Target, a bacterial DUF2237 domain-containing protein: MANQKNVLGTTLKLCCGNTGYTREGFCYVPEGDIGNHSVCAIVSEEFLNYSLSRGNDLITPNPMYQFKGLKPGDKWCLCAMRWREALNMDVAPKIDLEATNEAALTIIPLETLQQFSYKN

Starting nanobody, numbered sequentially along the chain: QVQLQESGGGLVQAGGSLRLSCAASGSSISDYSLGWYRQAPGKLRELVAAISSGGITIYADSVKGRFTISRDNAKNTVYLQMNSLKAEDTAVYYCNAEKSIIDLSTQYWGQGTQVTVSS

Computed backbone of the complex, before any changes:
């Protein structure tokens, strides 16, 4: 399996231990990932509530899928279209550019992603 | 499977009001998030308002204070009350039902209803 690149053109970095379409911690986007789960985001309370309003409950644990639930400050590989929708609703979370797959660029311009770069 | 049919669109003068309805059939919508999207000619479809199965709402900034989304699970219907309408609200409005499992979603869409706001 070839290493994928981030939106900065370098090797994709780890997002968070159990996230990603493949659940390997990286925001890998294989051909089967129709949703394009490329955006490594640091979720906020606002984003989590927006997701819940859209029927995407990222807060509640779901043991069937080995999912612990997210709290504000946690990292997660989000669907790029969902992140863009959140941006239009003024609730987009900050992102880790080095952990965000270049596949996000098919949906979100680089300068937009750079505006939301997460700072420690 | 869920089928969605919008109604209540039409021509209205700026400053006026309109109420959109979206009737669902095939399955109950009680477990779904419901939303209204709109698309003007030459523009991308955008989320206007959404309401979760638990009643949590969100609105686009452009419609906050003017539009209200509500749901009636007993009637299998979602509504959009649109007040203080402006010319820029002119669009085809689409009803949406969505259910997701950890960022993997299933969506159903209506055929759309035209709203035209005259100045």
């Amino acid at each position: 399996m070839a290493n994928q690149k981030n939106v900065l053109g370098t090797t994709l970095k780890l997002c968070c231990g159990n996230t990603g379409y493949t659940r390997e911690g990286f925001c890998y986007v294989p051909e089967g990932d129709i949703g394009n789960h490329s955006v490594c985001a640091i979720v906020s309370e606002e984003f989590l509530n927006y997701s819940l309003s859209r029927g995407n409950d990222l807060i509640t644990p779901n043991p069937m899928y080995q999912f612990k639930g997210l709290k504000p400050g946690d990292k997660w590989c989000l669907c790029a279209m969902r992140w863009r929708e959140a941006l239009n609703m003024d609730v987009a979370p900050k992102i880790d550019l080095e952990a965000t797959n270049e596949a996000a660029l098919t949906i979100i311009p680089l300068e937009t992603l750079q505006q939301f770069s997460y700072k420690n | 499977q869920v089928q969605l049919q919008e109604s209540g669109g039409g021509l209205v003068q700026a400053g006026g009001s309109l109420r959109l309805s979206c009737a669902a059939s095939g399955s109950s919508i009680s477990d779904y998030s419901l939303g209204w999207y709109r698309q003007a000619p030459g523009k991308l479809r955008e989320l206007v308002a959404a309401i979760s199965s638990g009643g949590i709402t969100i609105y686009a900034d452009s419609v906050k204070g003017r539009f209200t989304i509500s749901r009636d699970n007993a009637k299998n219907t979602v509504y959009l009350q649109m007040n203080s309408l402006k010319a820029e609200d002119t669009a085809v409005y689409y009803c949406n039902a969505e259910k997701s499992i950890i960022d993997l979603s299933t969506q159903y869409w209506g055929q759309g209803t035209q709203v035209t706001v005259s100045s």

All structures and changes in binding were computed rather than measured.

## Design 1: S52N

After S52N, the predicted affinity was about the same. In CDR2, Ser52 had packed against target Ser53; asparagine kept that contact and added a hydrogen bond to the backbone of target Leu52. Lost packing elsewhere, including binder Ile58 against target Met89, may have offset the gain. The mutation was not kept.

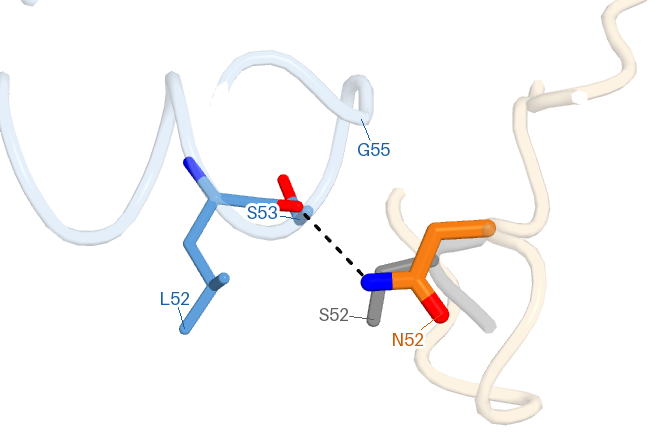
S52N near target Leu52, Ser53 and Gly55, with the old side chain gray, the new one orange and target residues blue. Each close-up shows one of several predicted models, with close polar atoms joined by dashes; a bond that most other predictions lack is treated as absent in the text.

## Design 2: I58V/S100I/L104M

With I58V/S100I/L104M, the modelled association improved. In CDR2, the smaller Val58 still packed against target Tyr50 and Ser53 but no longer reached Met89. In CDR3, Ile100 gave up serine's backbone hydrogen bond to target Gly55 and packed against Gly55, Asn56 and Arg82, while Met104 added target His37 to the existing Tyr21 contact. Broader CDR3 packing may have helped, though no mutation was tested alone. This became the parent sequence.

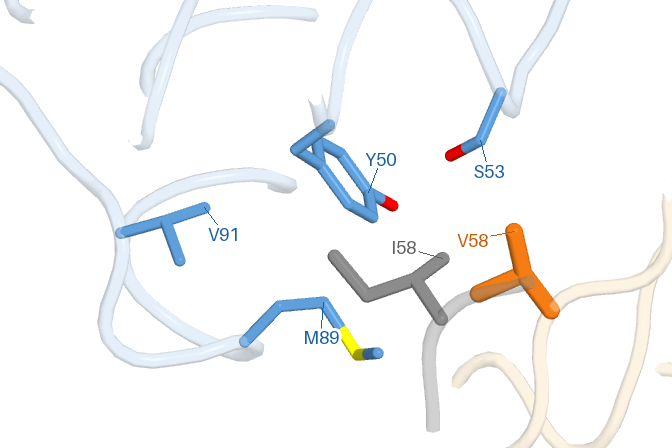
I58V near target Tyr50, Ser53 and Met89.

## Design 3: A50D

The A50D mutation compromised predicted affinity. Ala50 in CDR2 had packed against target Arg54, and the variant could not be docked reliably. Aspartate might seem a natural partner for arginine, but burying a carboxylate is costly unless its geometry suits a salt bridge.

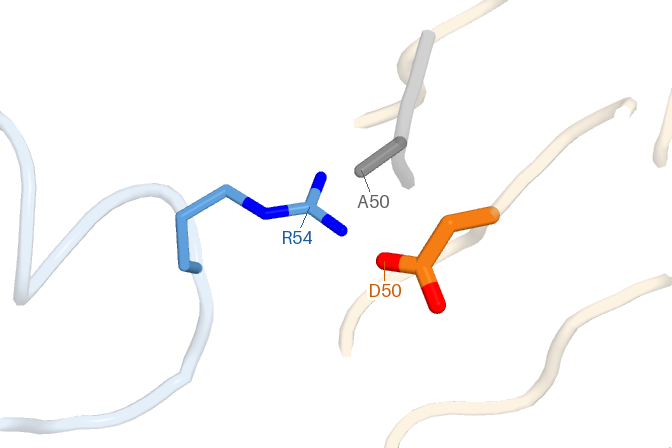
A50D near target Arg54.

## Design 4: A50Q/I100S/S105Q

The predicted effect of A50Q/I100S/S105Q was much weaker binding, with no dependable model of the complex. The mutations enlarged binder Ala50 beside target Arg54, removed the isoleucine at 100, and replaced CDR3 Ser105, which had hydrogen-bonded to target Arg82. Since the starting nanobody had tolerated Ser100, crowding by the glutamines was a plausible cause.

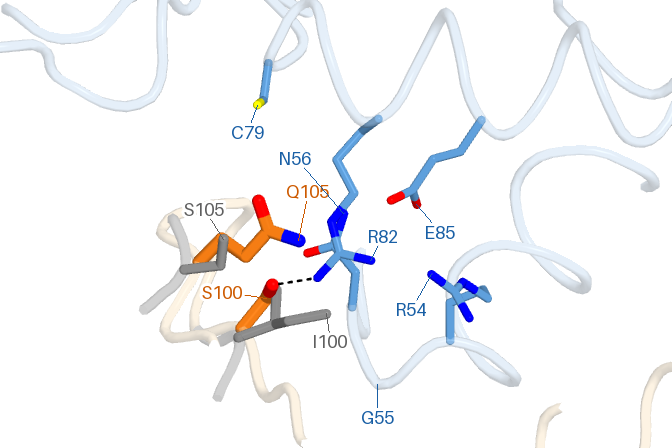
I100S/S105Q near target Gly55, Asn56 and Arg82.

## Design 5: E98A

Following E98A, predicted binding was greatly reduced. Glu98 in CDR3 had formed salt bridges with target Arg54 and Arg82. Alanine could form neither, and the binder's placement became uncertain, suggesting that this positive patch needed an acidic partner.

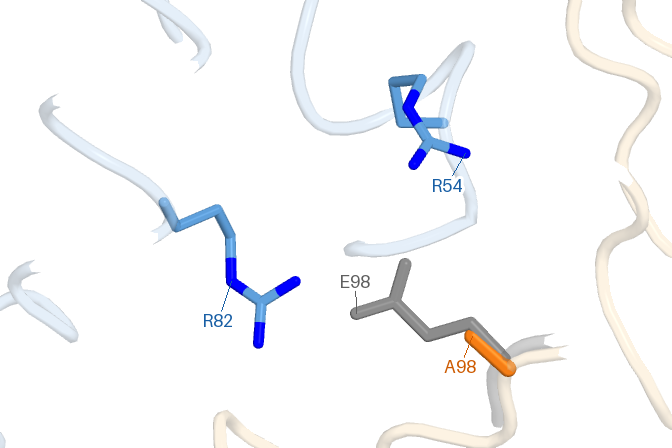
E98A laid onto the parent pose, near target Arg54 and Arg82.

## Design 6: D103W

After D103W, the predicted affinity was far lower, and no reliable pose emerged. Asp103 in CDR3 had formed a salt bridge with target Arg82 and hydrogen bonds to Asn56 and the Cys79 backbone, while its own backbone bonded to target His37, Asn56 and Arg82. Tryptophan removed the charge and was probably too bulky for this polar network.

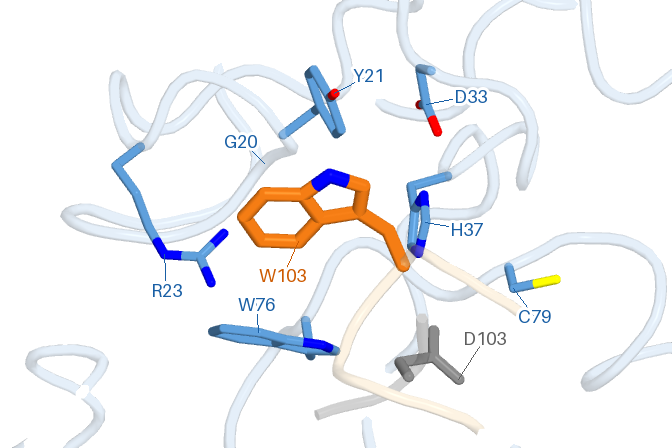
D103W laid onto the parent pose, near target Tyr21, His37, Trp76 and Cys79.

## Design 7: I56S/V58T/I101W

With I56S/V58T/I101W, the modelled association deteriorated sharply, leaving the new contacts unknown. In CDR2, Ile56 had packed against target Ser53, and Val58 against Tyr50 and Ser53; in CDR3, Ile101 had rested on target Tyr65. Either the more polar CDR2 or the large tryptophan could have been responsible.

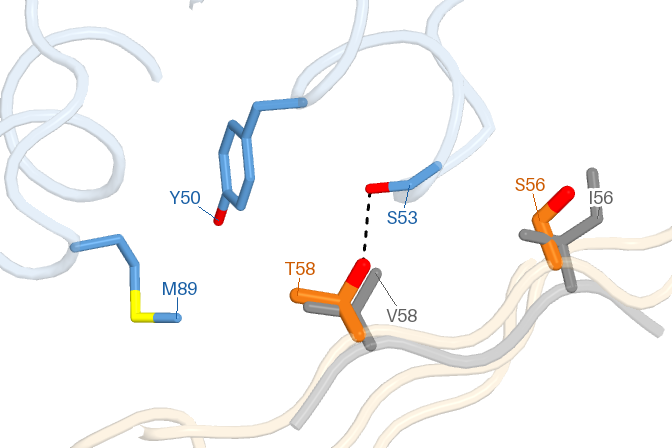
I56S/V58T near target Tyr50, Ser53 and Met89.

## Design 8: S33K/Y59L/D103E

The S33K/Y59L/D103E mutations severely compromised predicted affinity and gave no trustworthy complex. Ser33 in CDR1 had hydrogen-bonded to target Arg54, whereas Tyr59 in CDR2 had only grazed target Met89. Lysine may have been repelled by the arginine, or glutamate may have been too long for the binder's Asp103 network despite keeping its charge.

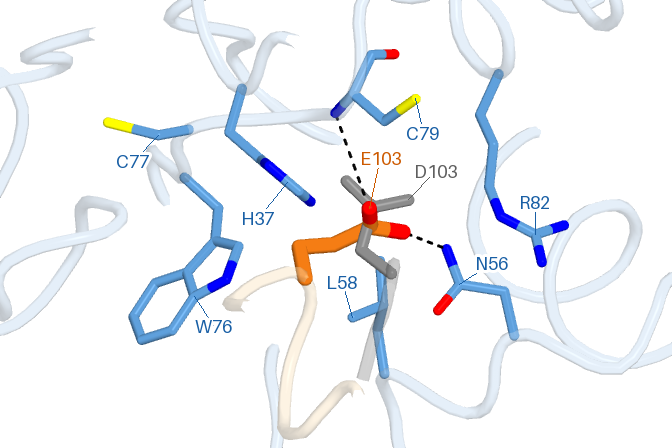
D103E near target His37, Asn56, Cys79 and Arg82.

## Design 9: I100E

The computed effect of I100E was much weaker binding. Binder Ile100 had packed against target Gly55, Asn56 and Arg82, and with glutamate the pose became unreliable. The nearby arginine apparently did not compensate for placing a charge on this packing surface.

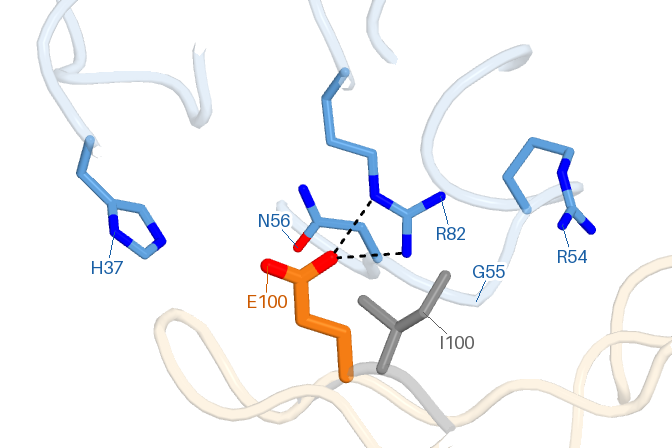
I100E near target Gly55, Asn56 and Arg82.

## Design 10: I56E/V58T/S105R

Following I56E/V58T/S105R, predicted binding was greatly reduced, and the complex could not be modelled with confidence. Two nonpolar CDR2 residues on the target helix carrying Tyr50 and Ser53 became charged or polar, and an arginine replaced the serine bonded to target Arg82. Lost packing and charge repulsion were both possible causes.

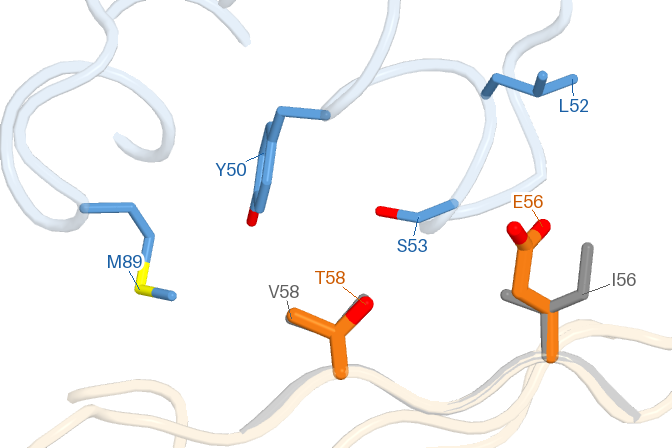
I56E/V58T laid onto the parent pose, near target Tyr50, Leu52 and Ser53.

## Design 11: S52N

After S52N, this time on the design 2 background, the predicted affinity was higher. Binder Ser52 had made only marginal contact with target Ser53. The longer asparagine packed against it and hydrogen-bonded to the backbones of both target Leu52 and Ser53, while binder Val58 gained contact with target Arg54. Compared with design 1, the amide had less existing contact to replace and reached an additional backbone partner, which may explain the difference. This became the parent sequence.

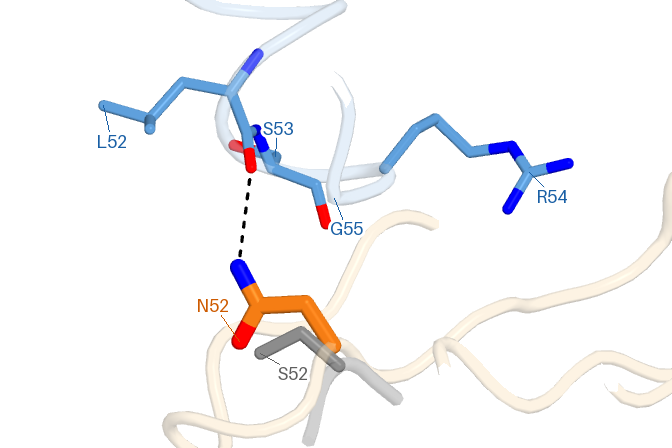
S52N near target Leu52, Ser53 and Arg54.

## Design 12: Y59P/I102F/S105T

With Y59P/I102F/S105T, the modelled association deteriorated sharply, and no convincing pose was found. Ile102 in CDR3 had nestled among target Asn62, Tyr65, Phe67 and Trp76, while binder Tyr59 and Ser105 made little contact in this parent. Phenylalanine may have overfilled the aromatic pocket, or proline may have distorted the binder's backbone.

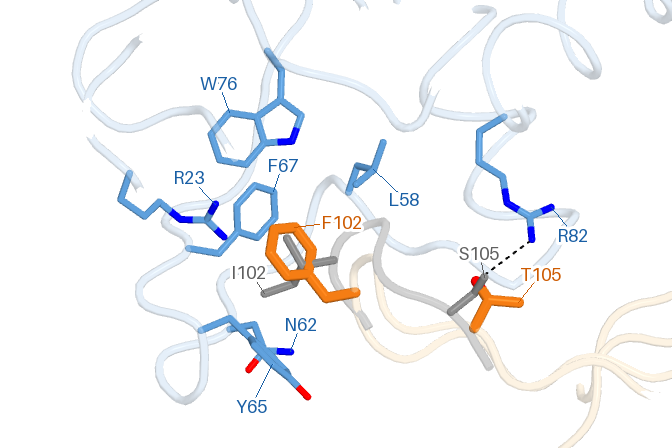
I102F/S105T near target Tyr65, Phe67, Trp76 and Arg82.

## Design 13: V58H/I100H/I101S

The V58H/I100H/I101S mutations severely compromised predicted affinity. Binder Val58 had packed against target Tyr50 and Arg54, Ile100 against Gly55, Asn56 and Arg82, and Ile101 against Tyr65. Making all three more polar probably disrupted that packing, but the uncertain pose did not show where.

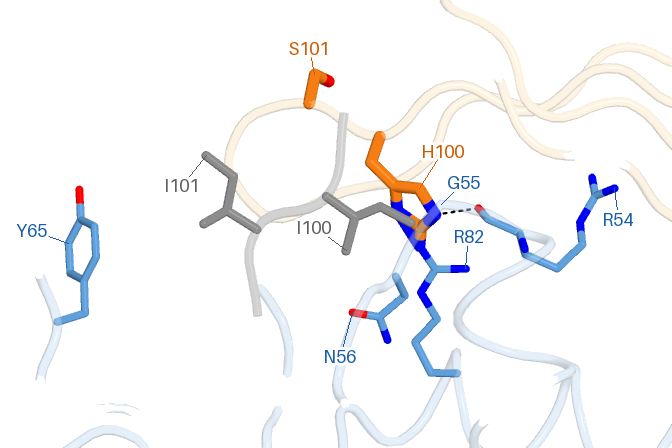
I100H/I101S near target Gly55, Asn56, Tyr65 and Arg82.

## Design 14: Y59R

The predicted effect of Y59R was neither stronger nor weaker binding. Like the tyrosine, binder Arg59 only brushed target Met89, so this side chain seemed to contribute little to the interface. The mutation was not kept.

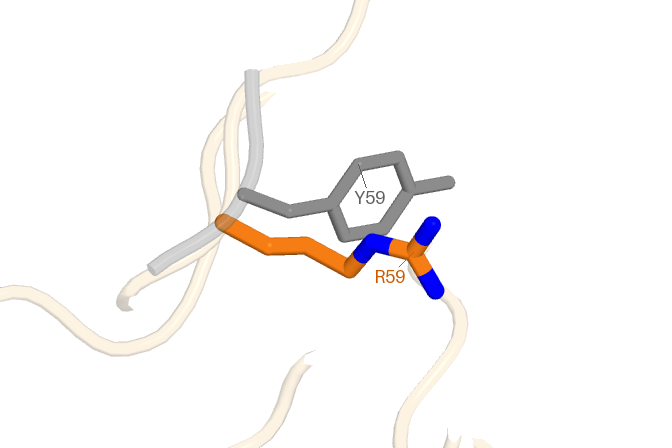
Y59R, with no target residue close enough to be drawn.

## Design 15: I100R

Following I100R, predicted binding was greatly reduced, without a reliable pose. Arginine put a long, positive side chain where binder Ile100 had packed against target Arg82. Repulsion was possible, but the similar result with glutamate suggested that neither sign of charge suited the site.

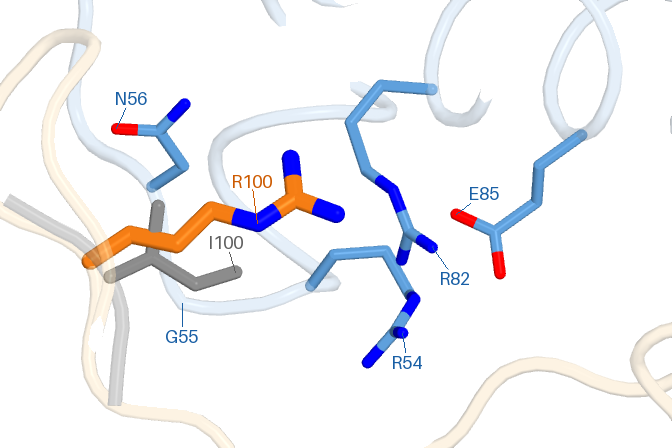
I100R near target Arg54, Asn56 and Arg82.

## Design 16: I100D

After I100D, the predicted affinity was far lower, and the docking was again uncertain. Aspartate was closer in size to the isoleucine that had lain against target Gly55, Asn56 and Arg82, which pointed to charge, more than length, as the difficulty.

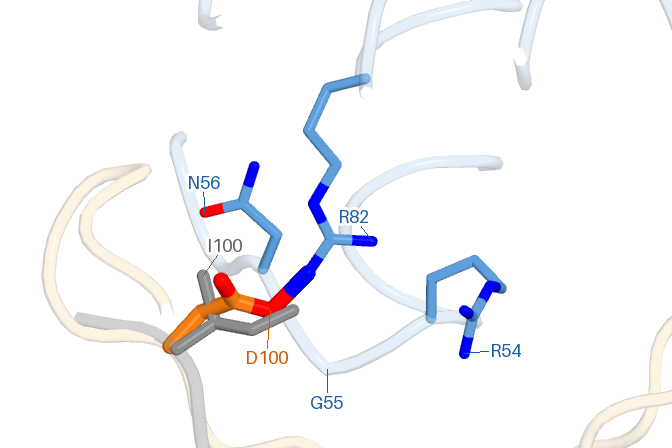
I100D near target Gly55, Asn56 and Arg82.

## Design 17: E98D

With E98D, the modelled association improved. The shorter acid kept the salt bridge to target Arg82 but lost the one to Arg54, and binder Asp103 lost packing against target Cys79. These losses did not explain the gain, although the contrast with E98A suggested that retaining the charge mattered. This became the parent sequence.

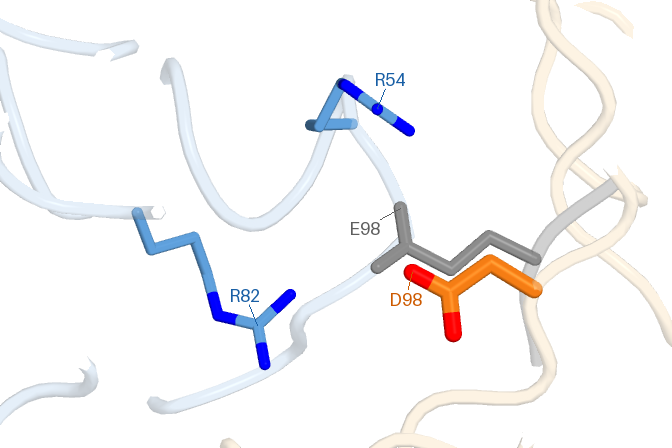
E98D near target Arg54 and Arg82.

## Design 18: S105R

The S105R mutation severely compromised predicted affinity and left no credible pose. Binder Ser105 had hydrogen-bonded to target Arg82, so arginine probably brought both crowding and repulsion. This mutation alone could have accounted for the result of design 10.

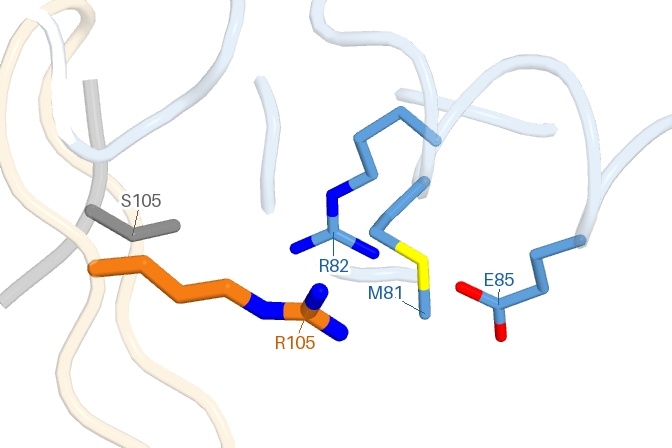
S105R near target Met81, Arg82 and Glu85.

## Final sequence and target preferences

Design 17, carrying S52N/I58V/E98D/S100I/L104M, was the best overall, with a confidently modelled interface and much stronger predicted binding than the starting nanobody.

Final sequence: QVQLQESGGGLVQAGGSLRLSCAASGSSISDYSLGWYRQAPGKLRELVAAINSGGITVYADSVKGRFTISRDNAKNTVYLQMNSLKAEDTAVYYCNADKIIIDMSTQYWGQGTQVTVSS

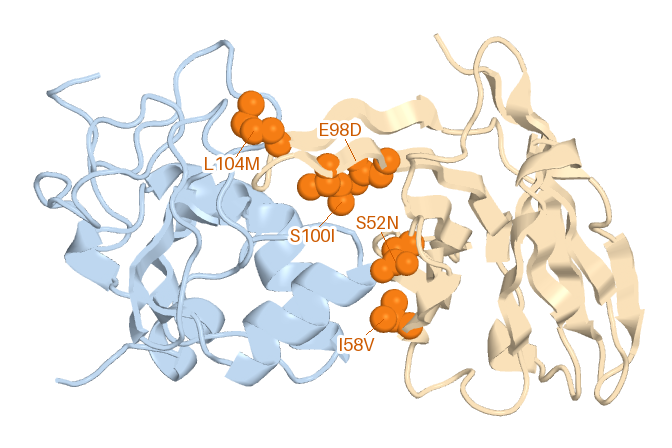
The final complex, with the target pale blue, the binder pale orange and the mutated side chains as orange spheres.

The predictions favored a binder organized around target Arg54 and Arg82. Arg82 paired with aspartates at binder positions 98 and 103 and with a small hydrogen-bonding serine at 105. Arg54 took hydrogen bonds from binder Ser33 and framework Tyr37, and packed against Leu47 and the small Ala50. Binder Asn52 bonded to the neighboring helix backbone, though its benefit depended on the background.

Around this polar core, the favored sequence used aliphatic packing: binder Ile56 and Val58 on the target's Tyr50/Ser53 surface, Ile100 on Gly55 and Asn56, Ile101 and Ile102 on the aromatic cluster around Tyr65, and Met104 on Tyr21 and His37. Except at 100, these residues were varied only in combination, so their individual requirements remained uncertain.

The predictions argued against removing the acid at binder position 98, or placing tryptophan at 103, either charge at 100, aspartate at 50 or arginine at 105. Nearness to a target arginine was not enough to make an added acid favorable.